Scientist: How does a small helical protein cover a surface where greasy and aromatic side chains lie among charged ones? That is the problem posed by SycD, the type III secretion chaperone for YopD, here from Pseudomonas.

The target is: MSGPKEALKEMSESGNEQVQGLYAHACRFQEQGRLEEAEKLFRFLCIYDFYNSHYWMGLAAVYQVSGRYRKAIELYAVAFAQDRDDYRPMFYTGECQLALGAHAKARDCFEYVLEQAAHGELPRRSRAYLEDLSAGAIQ

The starting minibinder, of 82 residues, is: DLEKLLKVSGVEITEETAEKLAEVVEKVAEKEGMDPLDERGAIPILKEAIEEIEKSDMSPEAKEVLTTLIKQRIEQLEAAQQ

Predicted structure:
Amino acid sequence: MSGPKEALKEMSESGNEQVQGLYAHACRFQEQGRLEEAEKLFRFLCIYDFYNSHYWMGLAAVYQVSGRYRKAIELYAVAFAQDRDDYRPMFYTGECQLALGAHAKARDCFEYVLEQAAHGELPRRSRAYLEDLSAGAIQ
Amino acid sequence: DLEKLLKVSGVEITEETAEKLAEVVEKVAEKEGMDPLDERGAIPILKEAIEEIEKSDMSPEAKEVLTTLIKQRIEQLEAAQQ
């Protein structure tokens, strides 16, 4: 094996893999409906690495599924601030705004998503939401 | 400490360990309020997590892996405060 610098790099990469394992468990707990456990793990991950937008996205998603829409919006904003190239936090913010009855804010979110991408599941859903908002199908 | 880092290198985090960590986080959240607004506020919370992990019924291996990860992060955060 190579020198001390390479050994330290390999241990740092092992630590990153272990944290990824925790992230995978948090995601699995969420998929299984174990929302309280998923929340606790995502909160730990956010504190452990404050600048990983995927951890904030995970925590926000748990709050959204739990109906805590205002809190979810705050967390999606953190995720967006950390990765401006990812439009997904804006899409889910739009859904939370719809749930809160904030139709103008929801429209702004979905329009933002369509400005970033023409193709994909979330742009397609954004278009459908905007059509429903224009037709008055969403109160 | 290089020797401790090498000791835990490659040890996987099991589902059981993740479950027990969630329990620790719940206890820490009750004590510390786990919604920090500032990355630097993470250090006291991470230190409390280490204490709760060491008091828990996790295996000695799980305790070593998790506390080593957390201590490394605390060192990074303390260095960034310079």
């Amino acid at each position: 094996m190579s020198g001390p610098k390479e050994a330290l790099k390999e241990m740092s990469e092992s630590g990153n893999e272990q944290v990824q394992g925790l992230y995978a468990h948090a995601c699995r707990f969420q998929e299984q409906g174990r929302l309280e456990e998923a929340e606790k793990l995502f909160r730990f991950l956010c504190i452990y690495d404050f600048y990983n937008s995927h951890y904030w996205m995970g925590l926000a998603a748990v709050y959204q599924v739990s109906g805590r829409y205002r809190k979810a919006i705050e967390l999606y904003a953190v995720a967006f601030a950390q990765d401006r190239d990812d439009y997904r936090p804006m899409f889910y913010t739009g859904e939370c705004q719809l749930a809160l009855g904030a139709h103008a804010k929801a429209r702004d979110c979905f329009e933002y998503v369509l400005e970033q991408a023409a193709h994909g599941e979330l742009p397609r859903r954004s278009r459908a939401y905007l059509e429903d908002l224009s037709a008055g199908a969403i109160q | 400490d290089l020797e401790k880092l090498l000791k835990v290198s490659g040890v996987e985090i099991t589902e059981e360990t993740a479950e027990k960590l969630a329990e620790v986080v719940e206890k820490v959240a009750e004590k510390e309020g786990m919604d920090p607004l500032d990355e630097r506020g993470a250090i006291p919370i991470l230190k409390e997590a280490i204490e709760e992990i060491e008091k828990s019924d996790m295996s000695p291996e799980a305790k070593e892996v998790l506390t080593t990860l957390i201590k490394q992060r605390i060192e990074q955060l303390e260095a960034a405060q310079q």

Colleague: Every structure and change in binding here is computed, reflecting a prediction of each mutant's interface rather than a measurement. Each substitution is made in the best binder so far, the incumbent, and judged against it.

Scientist: What does I13N do, in the loop after the binder's first helix?

Colleague: I13 rests against target Q18, with a backbone hydrogen bond to target H25. The calculation strongly disfavors the mutant, which has no reliable placement. Asparagine could make the same backbone bond, so the hydrophobic side chain probably matters.

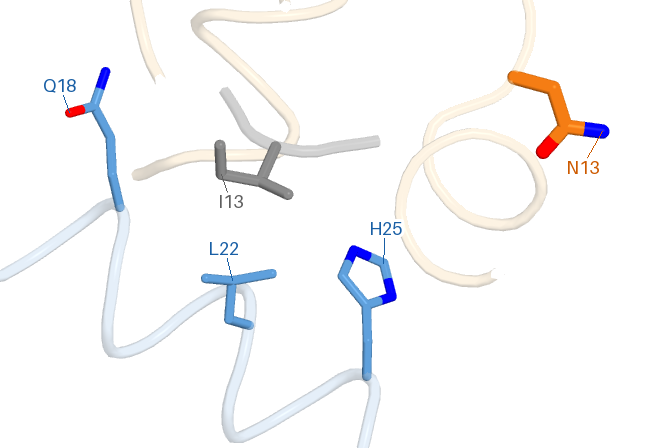
I13N is overlaid on the incumbent's pose, with the old side chain gray, the new one orange, and target Q18, L22 and H25 blue. Throughout, dashed lines are the polar contacts of just the one model drawn; the description keeps to bonds found in a majority of the models.

Scientist: And A18W, in helix 2?

Colleague: A18 nestles against target H25 and F29. Tryptophan is predicted to impair binding severely. It only grazes target L41, the binder shifts, and binder L2 and L5 lose their target contacts. The ring seems too large for the space.

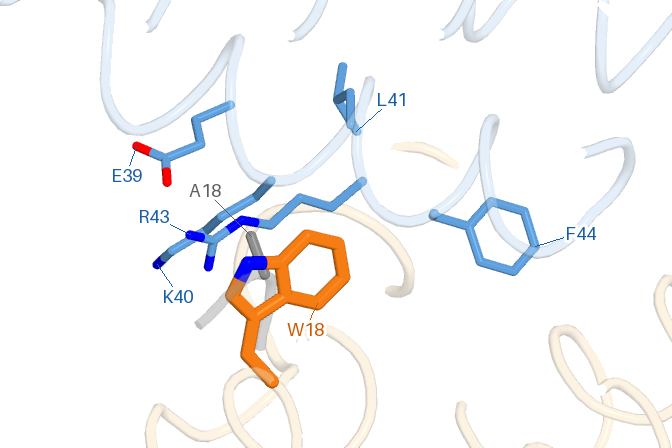
A18W is shown near target K40, L41 and F44, with the incumbent overlaid on the new pose.

Scientist: What about Q72M, in helix 4?

Colleague: Q72 has no persistent contact with the target. The substitution is computed to be favorable, and this mutant becomes the incumbent. Methionine makes no lasting contact either, while binder L2 loses target L8 and binder L69 loses target V19. The contacts don't explain the gain.

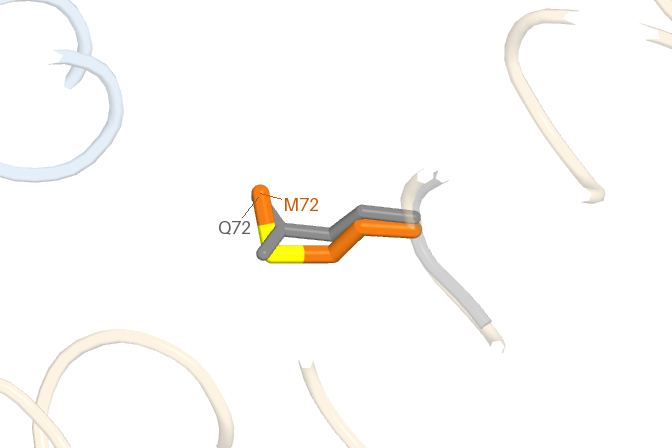
Q72M is shown with no target residue near enough to draw.

Scientist: With M72 carried forward, how does V25N fare?

Colleague: V25, in helix 2, lies against target K40 and F44. Asparagine is strongly disfavored, leaving no dependable pose. An amide probably pays to shed water beside a phenyl ring and lysine's hydrocarbon stem.

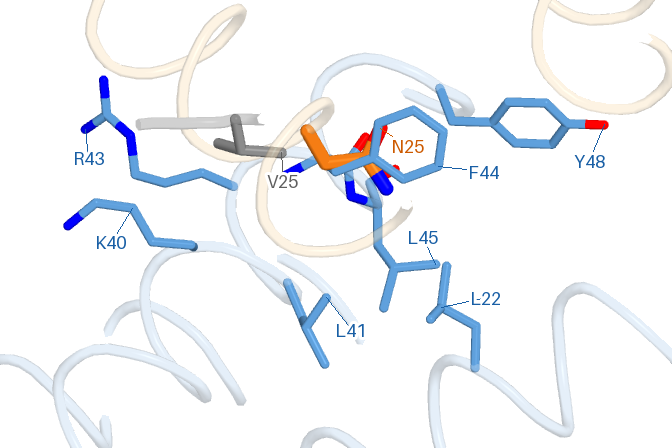
V25N is overlaid on the incumbent's pose near target K40, L41 and F44.

Scientist: Back in the loop, what of I13S?

Colleague: This again replaces the isoleucine beside target Q18 and H25. It is computed to be highly unfavorable, with no convincing bound arrangement. Serine and asparagine together suggest that this loop needs nonpolar bulk.

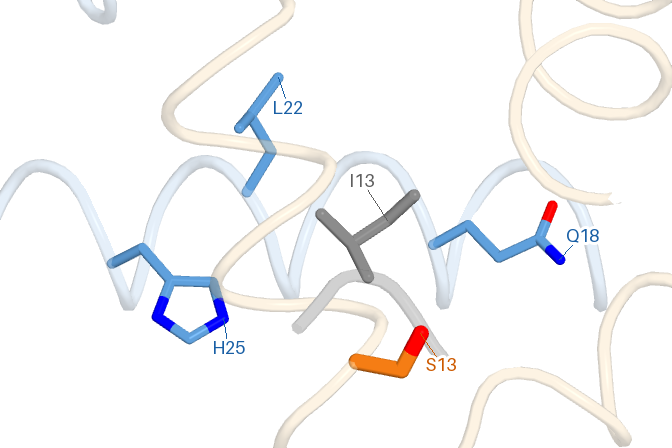
I13S is overlaid on the incumbent's pose beside target Q18, L22 and H25.

Scientist: What happens with L2I, in helix 1?

Colleague: L2 touches target M11. Predicted binding is essentially unchanged, so the incumbent stays. Isoleucine keeps no regular target contact, suggesting that this one contributes little.

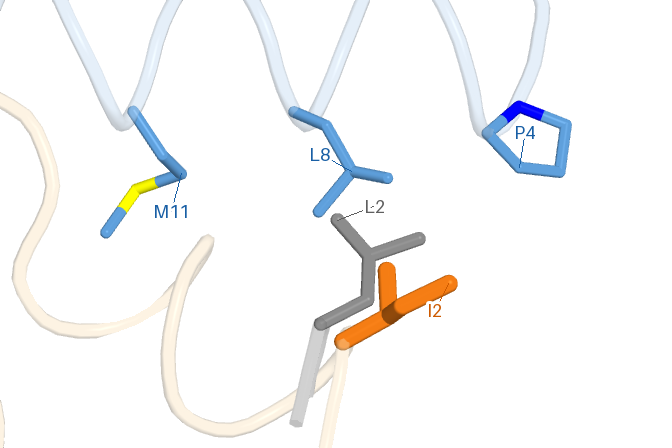
L2I is shown with target P4, L8 and M11.

Scientist: And T14L, just before helix 2?

Colleague: T14 only brushes target H25. Leucine is predicted to impair binding greatly, and the binder's placement becomes uncertain. So slight a contact doesn't explain that. Threonine often caps the start of a helix, and may do so here.

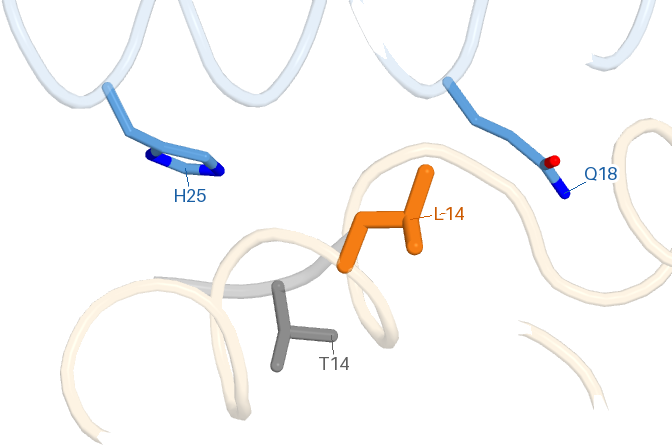
T14L is overlaid on the incumbent's pose near target Q18 and H25.

Scientist: How about D38Q, in the loop after helix 2?

Colleague: D38 skims target F50. The calculation is indifferent, and aspartate stays. Glutamine finds no stable partner; binder P36 gains target C46 while binder M34 loses target R43, perhaps an even trade.

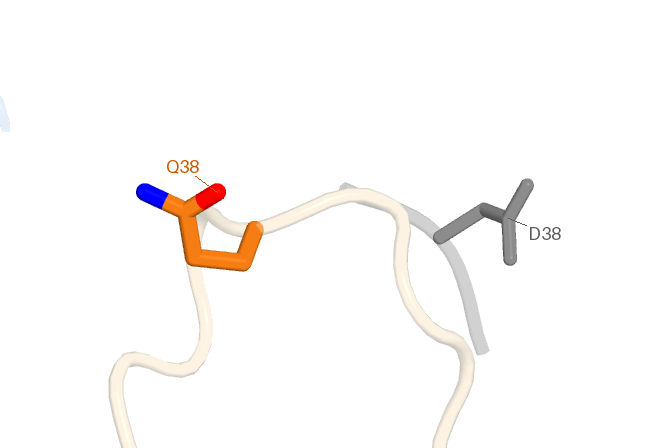
D38Q is shown with the incumbent overlaid on the new pose and no target residue close enough to draw.

Scientist: What does E15R do, in helix 2?

Colleague: E15 leans on target F29 and forms a salt bridge with target R34. The calculation heavily disfavors arginine and yields no trustworthy pose. Reversing the charge probably turns attraction to R34 into repulsion.

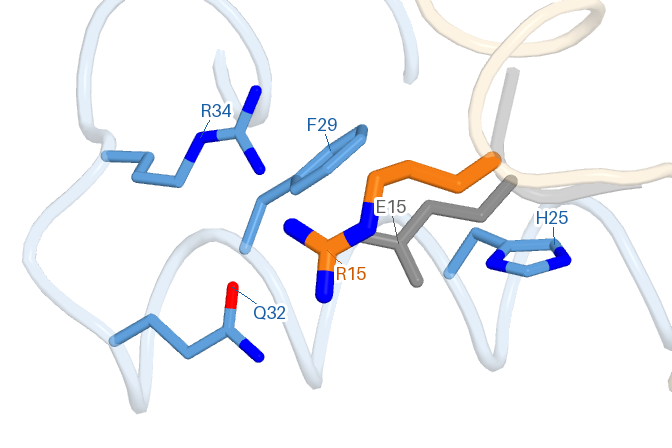
E15R is shown with target H25, F29, Q32 and R34.

Scientist: And E19N, a turn along?

Colleague: E19 also meets target F29 and pairs with R34, though it lies near the target's like-charged E37. The mutant is computed to be very unfavorable. Asparagine hydrogen-bonds to R34 but gives up the salt bridge and the ring contact. Other contacts rearrange, including a new salt bridge from binder E26 to target K40. Glutamate's reach and charge apparently outweigh any repulsion.

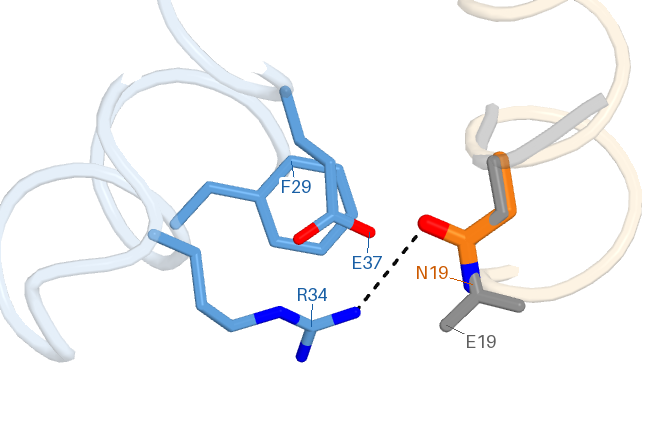
E19N is shown with target F29, R34 and E37.

Scientist: What about A49I, in helix 3?

Colleague: A49 has no sustained target contact. Isoleucine is predicted to improve binding and joins M72 in the incumbent. It reaches target F44, and binder L69 gains contact with target V19 and Y48, although binder V25 loses F44. The larger hydrophobic group plausibly fills a gap beside the ring.

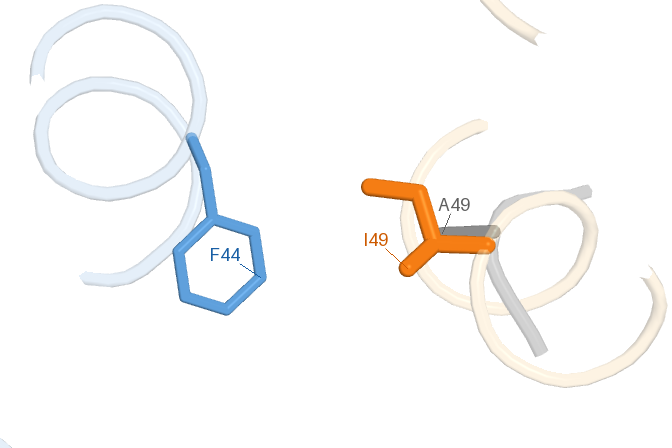
A49I is shown with target F44.

Scientist: On that background, how does A18I fare?

Colleague: This replaces the alanine facing target H25 and F29, and is strongly disfavored by the calculation. Isoleucine keeps those neighbors and adds target L22 and L41. However, binder I13 loses its backbone bond to H25, and binder E19 and A22 lose target F29 and E37, respectively. As with tryptophan, bulk probably pries the surrounding interface apart.

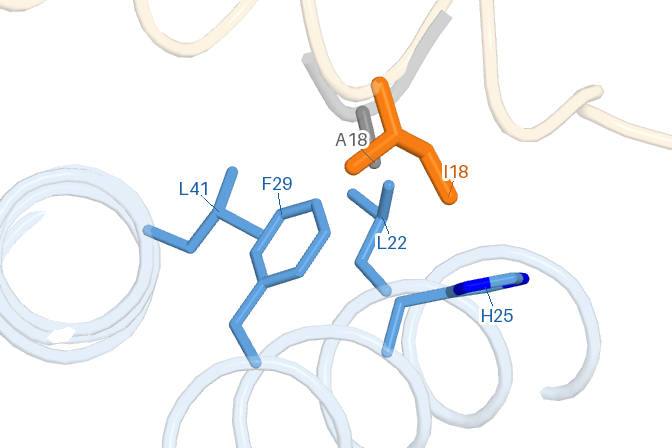
A18I is shown with target L22, H25, F29 and L41.

Scientist: And S9M, in the first loop?

Colleague: S9 lightly touches target M11 and S14. The substitution is computed to be neutral and is not kept. Methionine settles against target E10 and M11, but that added contact apparently buys little.

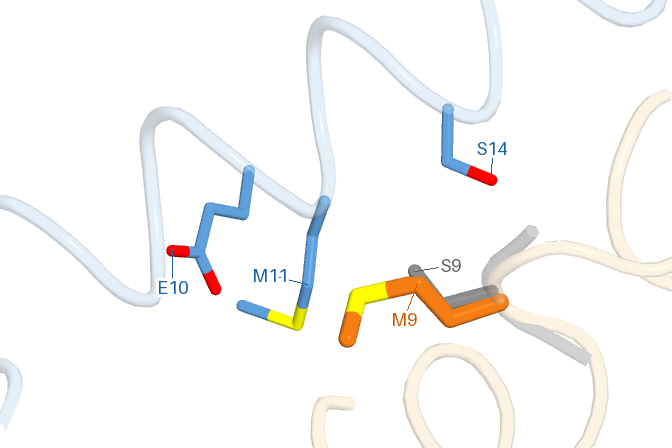
S9M is shown with target E10, M11 and S14.

Scientist: What of V11H, in the same loop?

Colleague: V11 has a backbone hydrogen bond to target Q18. Predicted binding holds about level, so valine stays. Histidine preserves the bond, which needs no particular side chain. Binder G10 loses its bond to target S14, and binder L69 trades target V19 and Y48 for Q18.

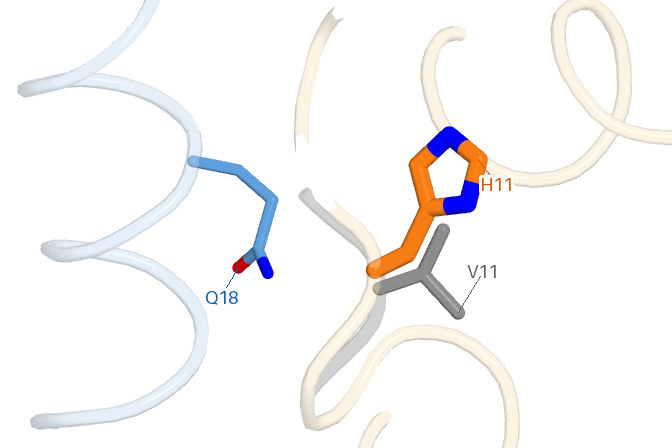
V11H is shown with target Q18.

Scientist: And V11Y?

Colleague: Starting from the same valine bonded to target Q18, the calculation again shows no clear preference, and the incumbent stands. The backbone bond survives. Binder M72 gains target M11 as binder L2 and L6 lose it, and binder G10 again releases target S14. Position 11 seems to work mainly through its backbone.

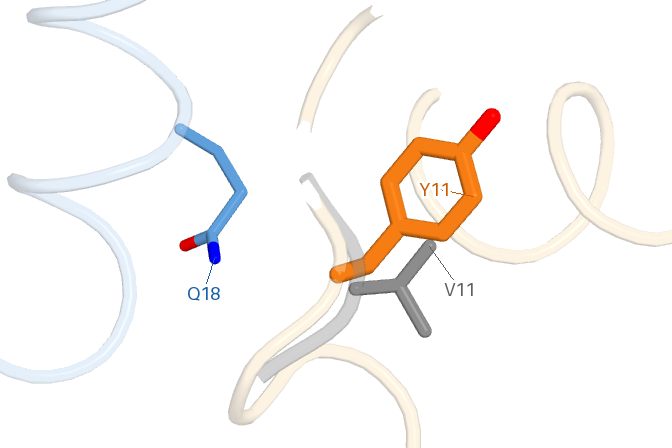
V11Y is shown with target Q18.

Scientist: What does I70L do, in helix 4?

Colleague: I70 sits against target F44. Predicted binding hardly moves, and isoleucine is retained. Leucine touches both target F44 and Y48, so either isomer appears to cover this aromatic patch adequately.

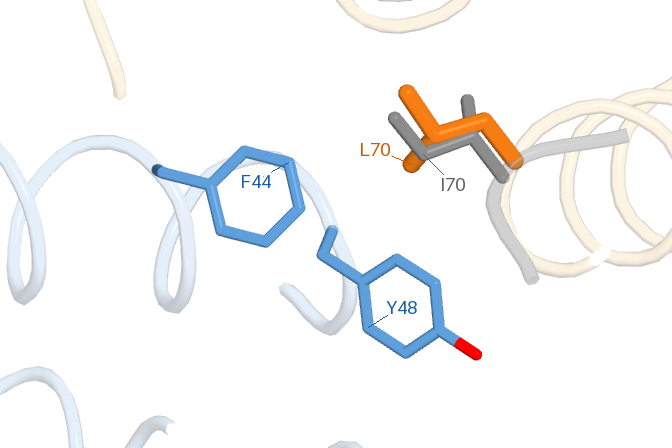
I70L is shown with target F44 and Y48.

Scientist: Which design comes out best overall?

Colleague: The one carrying Q72M and A49I, which the calculation strongly favors over the start.

Its sequence is: DLEKLLKVSGVEITEETAEKLAEVVEKVAEKEGMDPLDERGAIPILKEIIEEIEKSDMSPEAKEVLTTLIKMRIEQLEAAQQ

Its interface is confidently predicted. Compared with the start, binder D35 and R73 add salt bridges to target K71 and D49, respectively. Binder P36 now meets target R43, C46 and W56, and binder L37 meets target F50, W56 and V78. These contacts can't be assigned to either substitution alone.

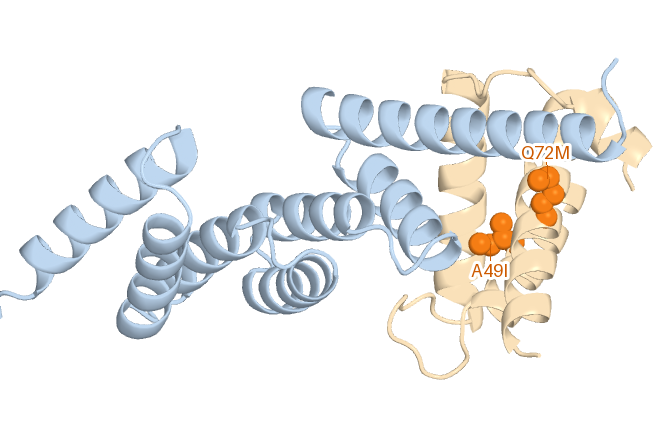
The final complex shows the target in pale blue and the binder in pale orange, with Q72M and A49I as orange spheres.

Scientist: So what does this target want from a binder?

Colleague: The predictions favor hydrophobic cover around target F44, I47 and Y48, supplied by binder L21, I45, L46, I49, L69 and either isoleucine or leucine at 70, with nonpolar V25 alongside. Around target H25, F29 and R34, they favor glutamates at binder 15 and 19, a small alanine at 18, and I13 and T14 in the preceding loop. Methionine is preferred to glutamine at binder 72 for unclear reasons, while 2, 9, 11 and 38 tolerate the substitutions tried. In the binder, the predictions argue against polar residues at 13 or 25, leucine at 14, positive charge at 15, a short neutral amide at 19, and bulk at 18, even when it touches more of the target.